# Exploring a nanobody's interface with PTS cellobiose transporter subunit IIA

The target is subunit IIA of a bacterial phosphotransferase system (PTS) for cellobiose uptake. Its binding site is mostly helical and mixes charged and nonpolar side chains.

Target sequence: MSKVERLSEVAMKIITCAGLAKSNYLLALEDAKKGNMEEAHKKLQEGSDVFSEAHHIHASALSDEMKQLEPQVTLLLVHAEDQLMNAETIKILVQELMEIHQPQ

Starting nanobody: QVQLQESGGGLVQPGGSLRLSCAASGFTDRIYWMYWVRQAPGEGREWVSVIYVKHGATYYADSVKGRFTIARDNVKNTLYLLMDSLKSDDTAVYYCAADVRIGDSYDTEKHWGQGTQVTVSS

The predicted pose of the binder on its target:
């Protein structure tokens, strides 16, 4: 496979998983706002599991770049990076917001 | 071993529709990702669409977004590509591919089908 073809595959997989993780995190927050804390934690865990796949793909791509001894960058991969960081940030905020909504 | 076999290609007019199938067999419970990839004559391979098997999330190349739909039947272990509004630029050999997990690691091995020809001409 060409470099662009390979990097596009990596990027689209990261974007796919990051998007799914974000969706689960936001749905978890909605459950928490309704007092459905068990469902909220389940969705948070589902999102975290999907995020782990994105993180693994990203880590593997970084390892491969180190072996190639040249930059492995495309615009689509840069977009994948911002989606990955966005999903992680949303998870952190959702966890804090869920704690605020937790029944006392 | 995972084995992949495509079917459903053929000759269609511009604006027409086709459904491609990819039957997966072997150790299919180890499949993480499935793909449609195409190769036009004299061109490199272009990924078309991907599906994350565990959760069913999908992604499409911009050139096919809104026209093509990827779907998977988990019971039959069959991947589909529903192609609508076909254009001459869609003429290619279409390949099914799968990422198969190796042991307990996150590392994967890519398996390819043999391809099915789609020809869009007036």
């Amino acid at each position: 496979m060409s470099k662009v073809e390979r990097l596009s595959e990596v990027a689209m997989k990261i974007i796919t998983c990051a998007g799914l993780a974000k969706s689960n995190y936001l749905l978890a927050l909605e459950d928490a706002k309704k007092g459905n804390m068990e469902e909220a934690h389940k969705k948070l865990q589902e999102g975290s599991d999907v995020f782990s796949e994105a993180h693994h793909i990203h880590a593997s791509a970084l390892s491969d770049e180190m072996k190639q001894l040249e930059p492995q960058v495309t615009l689509l991969l840069v977009h994948a990076e911002d989606q990955l960081m966005n999903a992680e940030t949303i998870k952190i905020l959702v966890q804090e917001l869920m704690e605020i909504h937790q029944p006392q | 071993q995972v084995q992949l076999q495509e079917s459903g290609g053929g000759l269609v007019q511009p604006g027409g529709s086709l459904r491609l199938s990819c039957a997966a067999s072997g150790f299919t419970d180890r499949i993480y990702w499935m793909y449609w990839v195409r190769q036009a004559p004299g061109e490199g391979r272009e990924w078309v669409s991907v599906i994350y098997v565990k959760h069913g999330a999908t992604y499409y190349a911009d050139s096919v977004k809104g026209r093509f739909t990827i779907a998977r039947d988990n019971v039959k272990n069959t991947l589909y590509l529903l192609m609508d509004s076909l254009k001459s630029d869609d003429t290619a050999v279409y390949y099914c591919a799968a990422d198969v997990r190796i042991g307990d690691s996150y590392d994967t091995e890519k398996h390819w089908g043999q391809g099915t020809q789609v020809t869009v001409s007036s």

All structures and outcomes here are computed, with nothing measured at the bench. Numbering runs sequentially along each chain and follows no antibody scheme. Each candidate is compared with its parent, the best design so far, and every mutation is in the binder.

## R30G

R30, in CDR1, has no lasting contact with the target. Does R30G leave the target more firmly bound? No, it is predicted to be held about as firmly, so the parent stays. Glycine makes no lasting contact either, suggesting that this side chain contributes little.

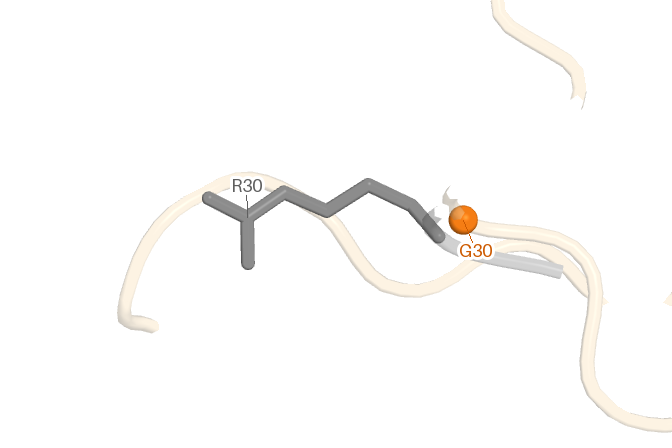
R30G, with no target residue near enough to draw; close-ups show old side chains in gray, new ones in orange and target residues in blue. These views use one predicted model apiece and draw its polar contacts as dashes; the text counts only contacts that most of the models share.

## Y35R, A57H and Y59M

In CDR1, Y35 hydrogen-bonds to target E9 and K13. In CDR2, A57 touches target L20, and Y59 meets target M12 and I15. Might a candidate with Y35R, A57H and Y59M bind more poorly? Yes, far poorer binding is expected, and the parent stays. No reliable bound arrangement emerges, and the blame cannot be divided among the mutations.

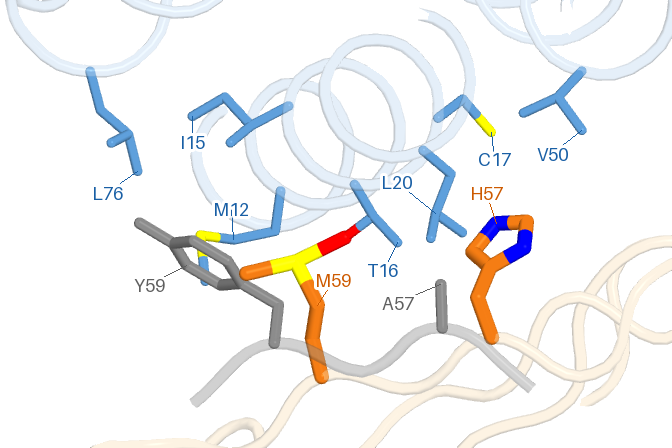
Y59M and A57H near target M12, I15, T16 and L20.

## D99L

D99, in CDR3, forms a salt bridge with target K13 while lying near the like-charged target E9. Is the D99L candidate a better binder? No, it is predicted to be much poorer and is dropped. Its placement is uncertain, but losing the salt bridge probably costs more than relieving the repulsion gains.

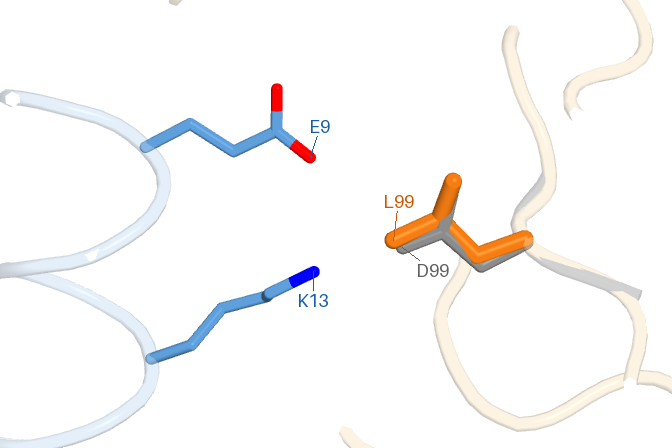
D99L laid onto the parent's pose, beside target E9 and K13.

## A57L

The small methyl group of A57 rests against target L20. Is binding worse or better with A57L? Far worse, by prediction, so alanine stays. The candidate cannot be placed with confidence; leucine may simply be too large for the gap.

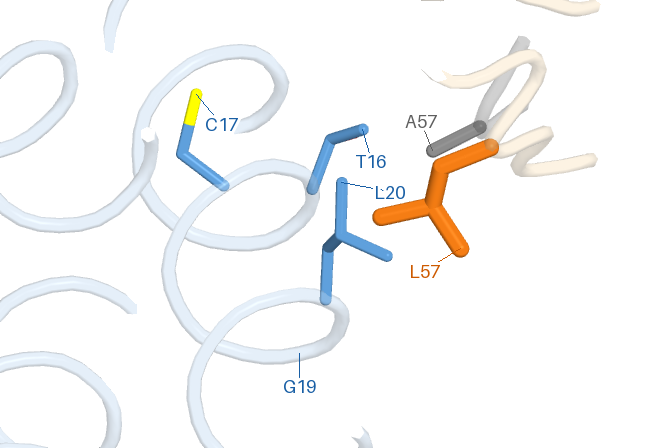
A57L near target T16, C17, G19 and L20.

## Y52R, Y59T and Y106R

In CDR2, Y52 lies against target C17 and E53, and Y59 against target M12 and I15. Y106, in CDR3, touches target H56 and makes a backbone hydrogen bond to it. Do Y52R, Y59T and Y106R together hold the target more firmly? Yes, the modelled grip is firmer, and this candidate becomes the parent.

R52 forms a salt bridge with target E53, T59 touches target M12 and hydrogen-bonds to target T16's side chain and backbone, and R106 rests against target H56. The new polar pairings may outweigh the contacts lost elsewhere: binder W33's hydrogen bond to target E53, binder W47's contact with target M12, and binder H55's with target V50. This comparison alone credits no single mutation.

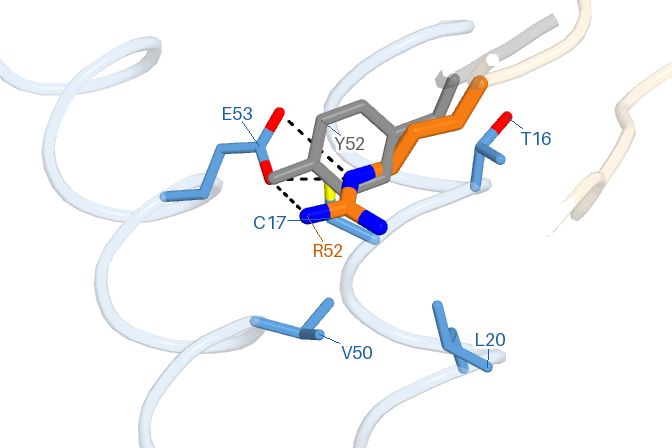
Y52R among target T16, C17, L20, V50 and E53.

## W33Q

W33, in CDR1, spreads across target K13, T16 and C17. Might W33Q weaken binding? Yes, a large loss is expected, and tryptophan stays. No dependable pose emerges, but glutamine probably cannot replace the broad surface of the indole ring.

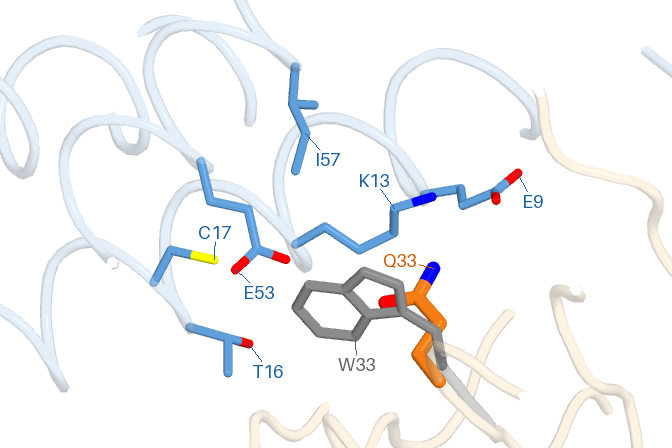
W33Q laid onto the parent's pose, near target K13, T16, C17 and E53.

## T58V

T58, in CDR2, only grazes target T16. Does T58V make a better binder? No, the two are predicted to be on par, and the parent stays. The similarly sized valine also just brushes that residue, so threonine's hydroxyl seems unimportant here.

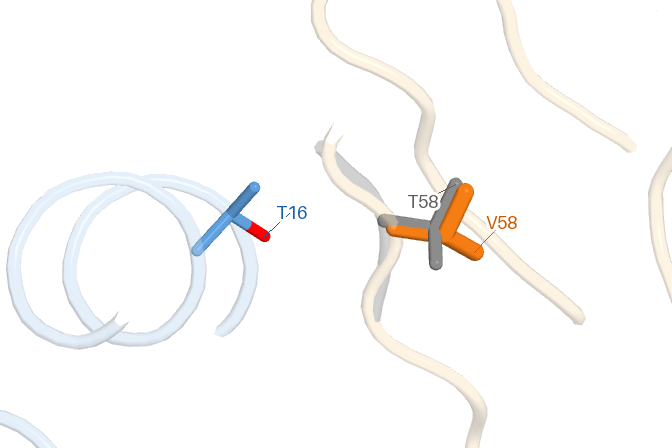
T58V beside target T16.

## V50Q

Binder V50, in CDR2, sits against target M12. Is binding worse or better with V50Q? The prediction is much worse, so valine stays. The new contacts are uncertain, but burying a polar amide against methionine would likely sacrifice hydrogen bonds to water for little return.

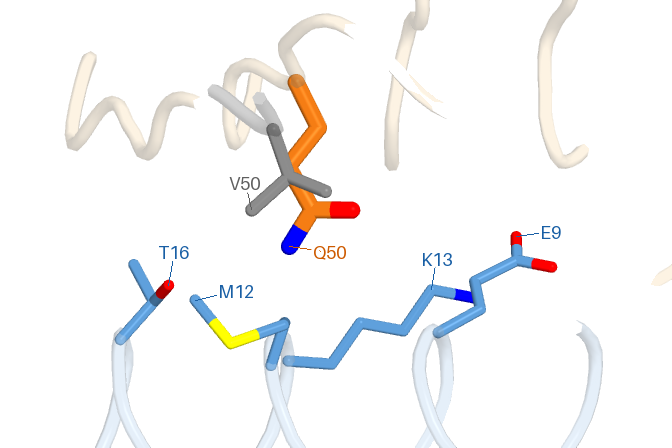
Binder V50Q near target E9, M12, K13 and T16.

## H55W

H55, in CDR2, touches target L20 and V50. Does H55W leave the target more firmly bound? Yes, firmer binding is predicted, and the mutation is carried forward.

Tryptophan keeps both contacts and also reaches target E53, so its larger ring probably covers this patch more fully. Meanwhile, binder W33 regains its hydrogen bond to target E53, and binder Y32 loses one to the same residue.

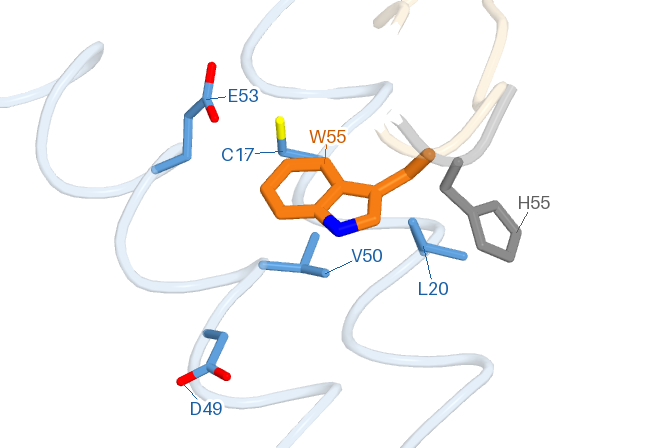
H55W near target C17, L20, D49, V50 and E53.

## Y35F, T58M and D99E

Y35 hydrogen-bonds to target E9 and K13, T58 skims target T16, and D99 pairs with target K13. Might Y35F, T58M and D99E together give poorer binding? Yes, far poorer binding is expected, and none is kept.

F35 still touches both partners but cannot hydrogen-bond to them. M58 stays marginal, binder E99 retains both the salt bridge and the nearby like charge, and binder T59 loses its bond to target T16's backbone. The missing tyrosine hydroxyl is a plausible cause, though it is not isolated here.

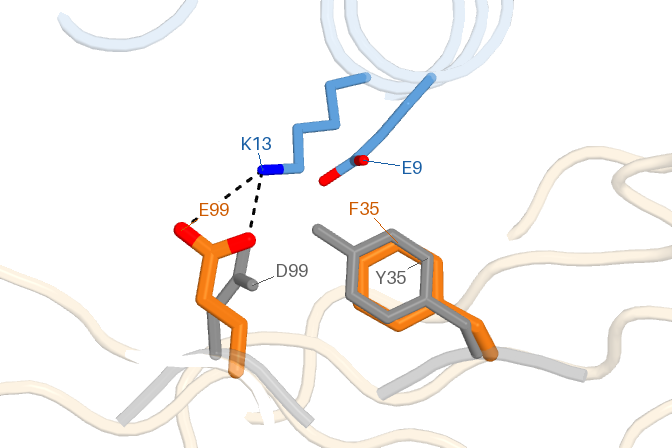
Y35F and D99E beside target E9 and K13.

## W33K, Y35K and D99Q

W33 covers target K13, T16 and C17 and hydrogen-bonds to target E53, while Y35 and D99 face target E9 and K13. Is a candidate with W33K, Y35K and D99Q the better binder? No, it is predicted to be far poorer and is set aside. It has no trustworthy pose. Losing two rings and an acid while adding positive charge near target K13 could all contribute.

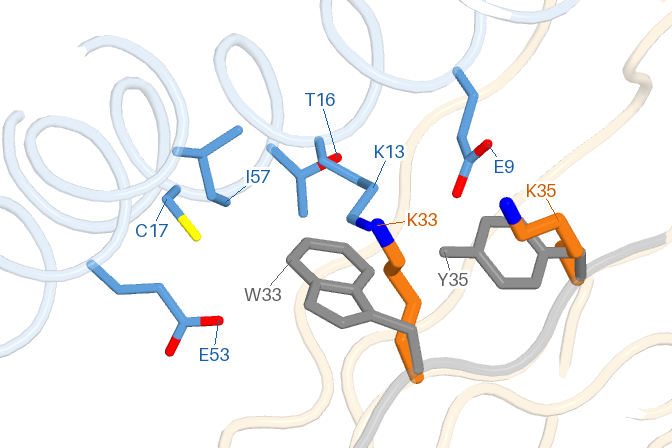
W33K and Y35K laid onto the parent's pose, near target E9, K13, T16, C17 and E53.

## W55M

W55 lies across target L20, V50 and E53. Is binding worse or better with W55M? It is computed to be worse, so tryptophan stays. Methionine keeps the two nonpolar contacts but, like histidine earlier, misses target E53, which supports the idea that broad coverage matters here.

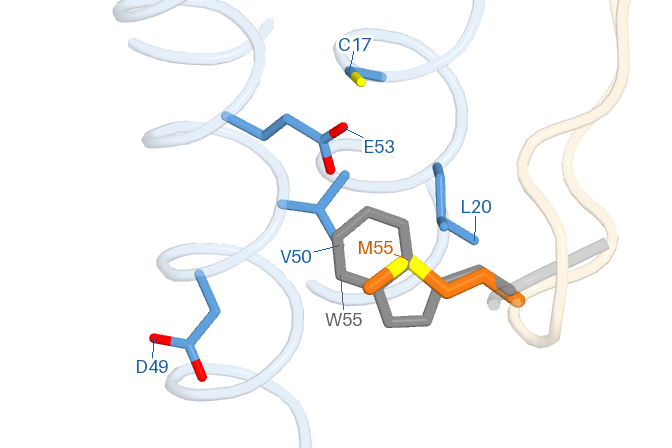
W55M near target C17, L20, D49, V50 and E53.

## Y32V

Y32, in CDR1, has no persistent target contact in the current parent. Does Y32V give a firmer hold on the target? Yes, the predicted hold is firmer, and this candidate becomes the parent. Valine makes no persistent contact either, so the contacts do not explain the gain.

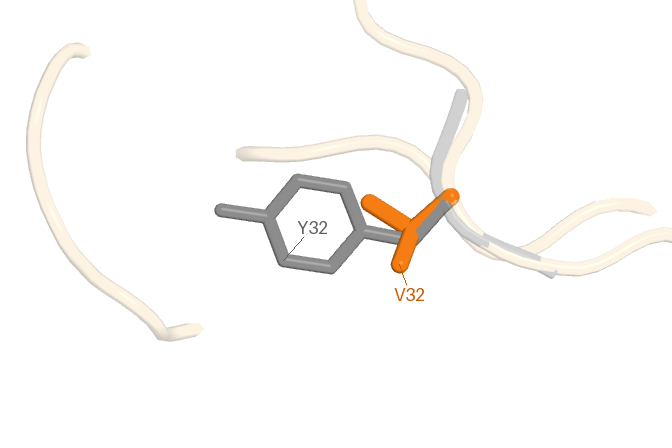
Y32V, with no target residue close enough to show.

## Y35V

Y35 both touches and hydrogen-bonds to target E9 and K13. Might the Y35V candidate bind more poorly? Yes, much weaker binding is expected, and tyrosine stays. Valine makes no stable target contact, and binder R106 loses a hydrogen bond to target H56. This position appears to need tyrosine's reach, probably along with its hydroxyl.

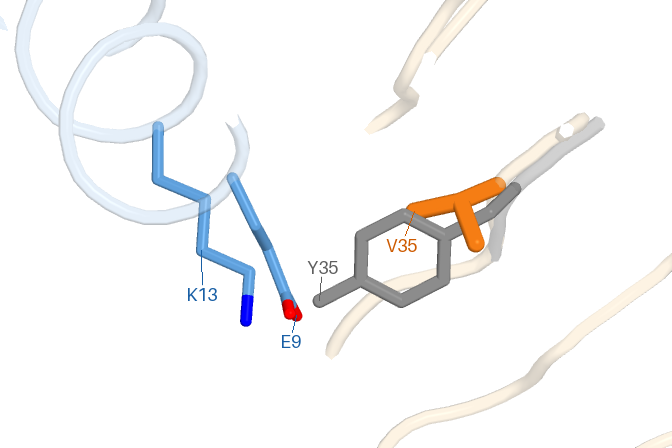
Y35V beside target E9 and K13.

## A57M

A57 still nestles against target L20. Does A57M make a better binder? No, it is predicted to make a far poorer one, and alanine stays. Methionine touches target T16 as well as L20, but extra contact need not mean a better fit. As with leucine, crowding is the likely problem.

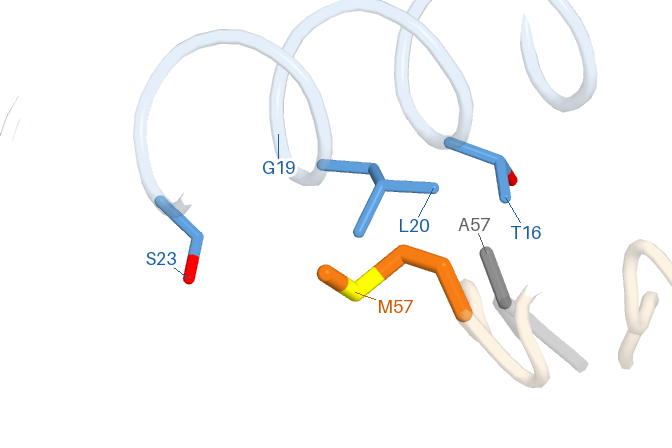
A57M near target T16, G19, L20 and S23.

## R52Y

R52 forms a salt bridge with target E53. Is binding worse or better with R52Y, which restores the starting residue? Worse, according to the prediction, so arginine stays.

Tyrosine touches target C17, V50 and E53 but offers no charge. Binder W33 gains contact with target I57, binder W55 trades target E53 for target E46, and binder R106 loses its hydrogen bond to target H56. This reversal isolates a benefit of arginine, most likely its salt bridge.

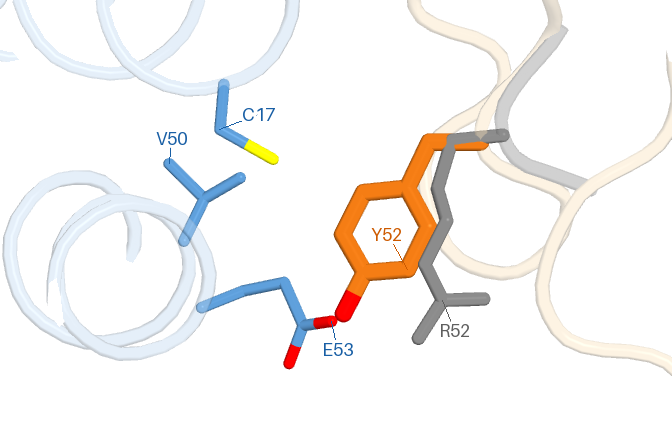
R52Y beside target C17, V50 and E53.

## The resulting design and the target's preferences

The best design overall carries Y32V, Y52R, H55W, Y59T and Y106R. Its predicted binding is far better than the starting nanobody's, and its interface is modelled with confidence.

Final sequence: QVQLQESGGGLVQPGGSLRLSCAASGFTDRIVWMYWVRQAPGEGREWVSVIRVKWGATTYADSVKGRFTIARDNVKNTLYLLMDSLKSDDTAVYYCAADVRIGDSRDTEKHWGQGTQVTVSS

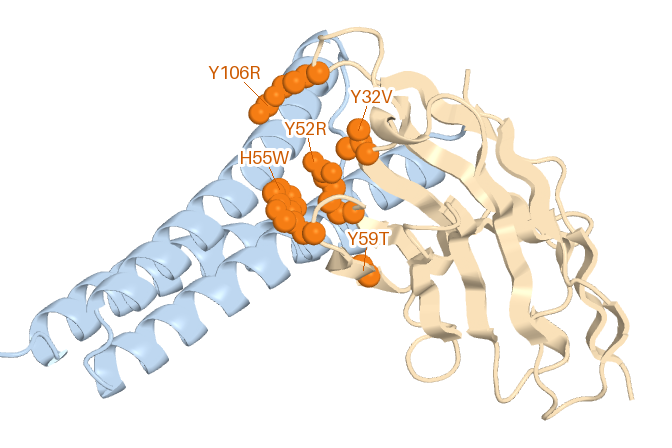
The final complex, with the target in pale blue, the binder in pale orange and side chains that differ from the start as orange spheres.

The predictions favor broad aromatic rings at binder positions 33 and 55, with one tryptophan over target K13, T16 and C17 and another over target L20, V50 and E53. They also favor matched polar partners: binder Y35 hydrogen-bonding to target E9 and K13, binder D99 opposite target K13, and binder R52 opposite target E53. Compact nonpolar side chains suit binder position 50, against target M12, and position 57, against target L20. Valine is preferred to tyrosine at binder position 32, for unclear reasons.

Other modelled contacts are not tested individually. Binder T59 and R106 hydrogen-bond to target T16 and H56, respectively, binder R45 and K110 form salt bridges with target E5 and E9, and binder W47 rests against target M1, S8 and E9.

In the binder, the predictions argue against adding bulk at 57, placing a polar amide at 50, removing the charges at 52 and 99, or giving up the rings at 33, 35 and 55.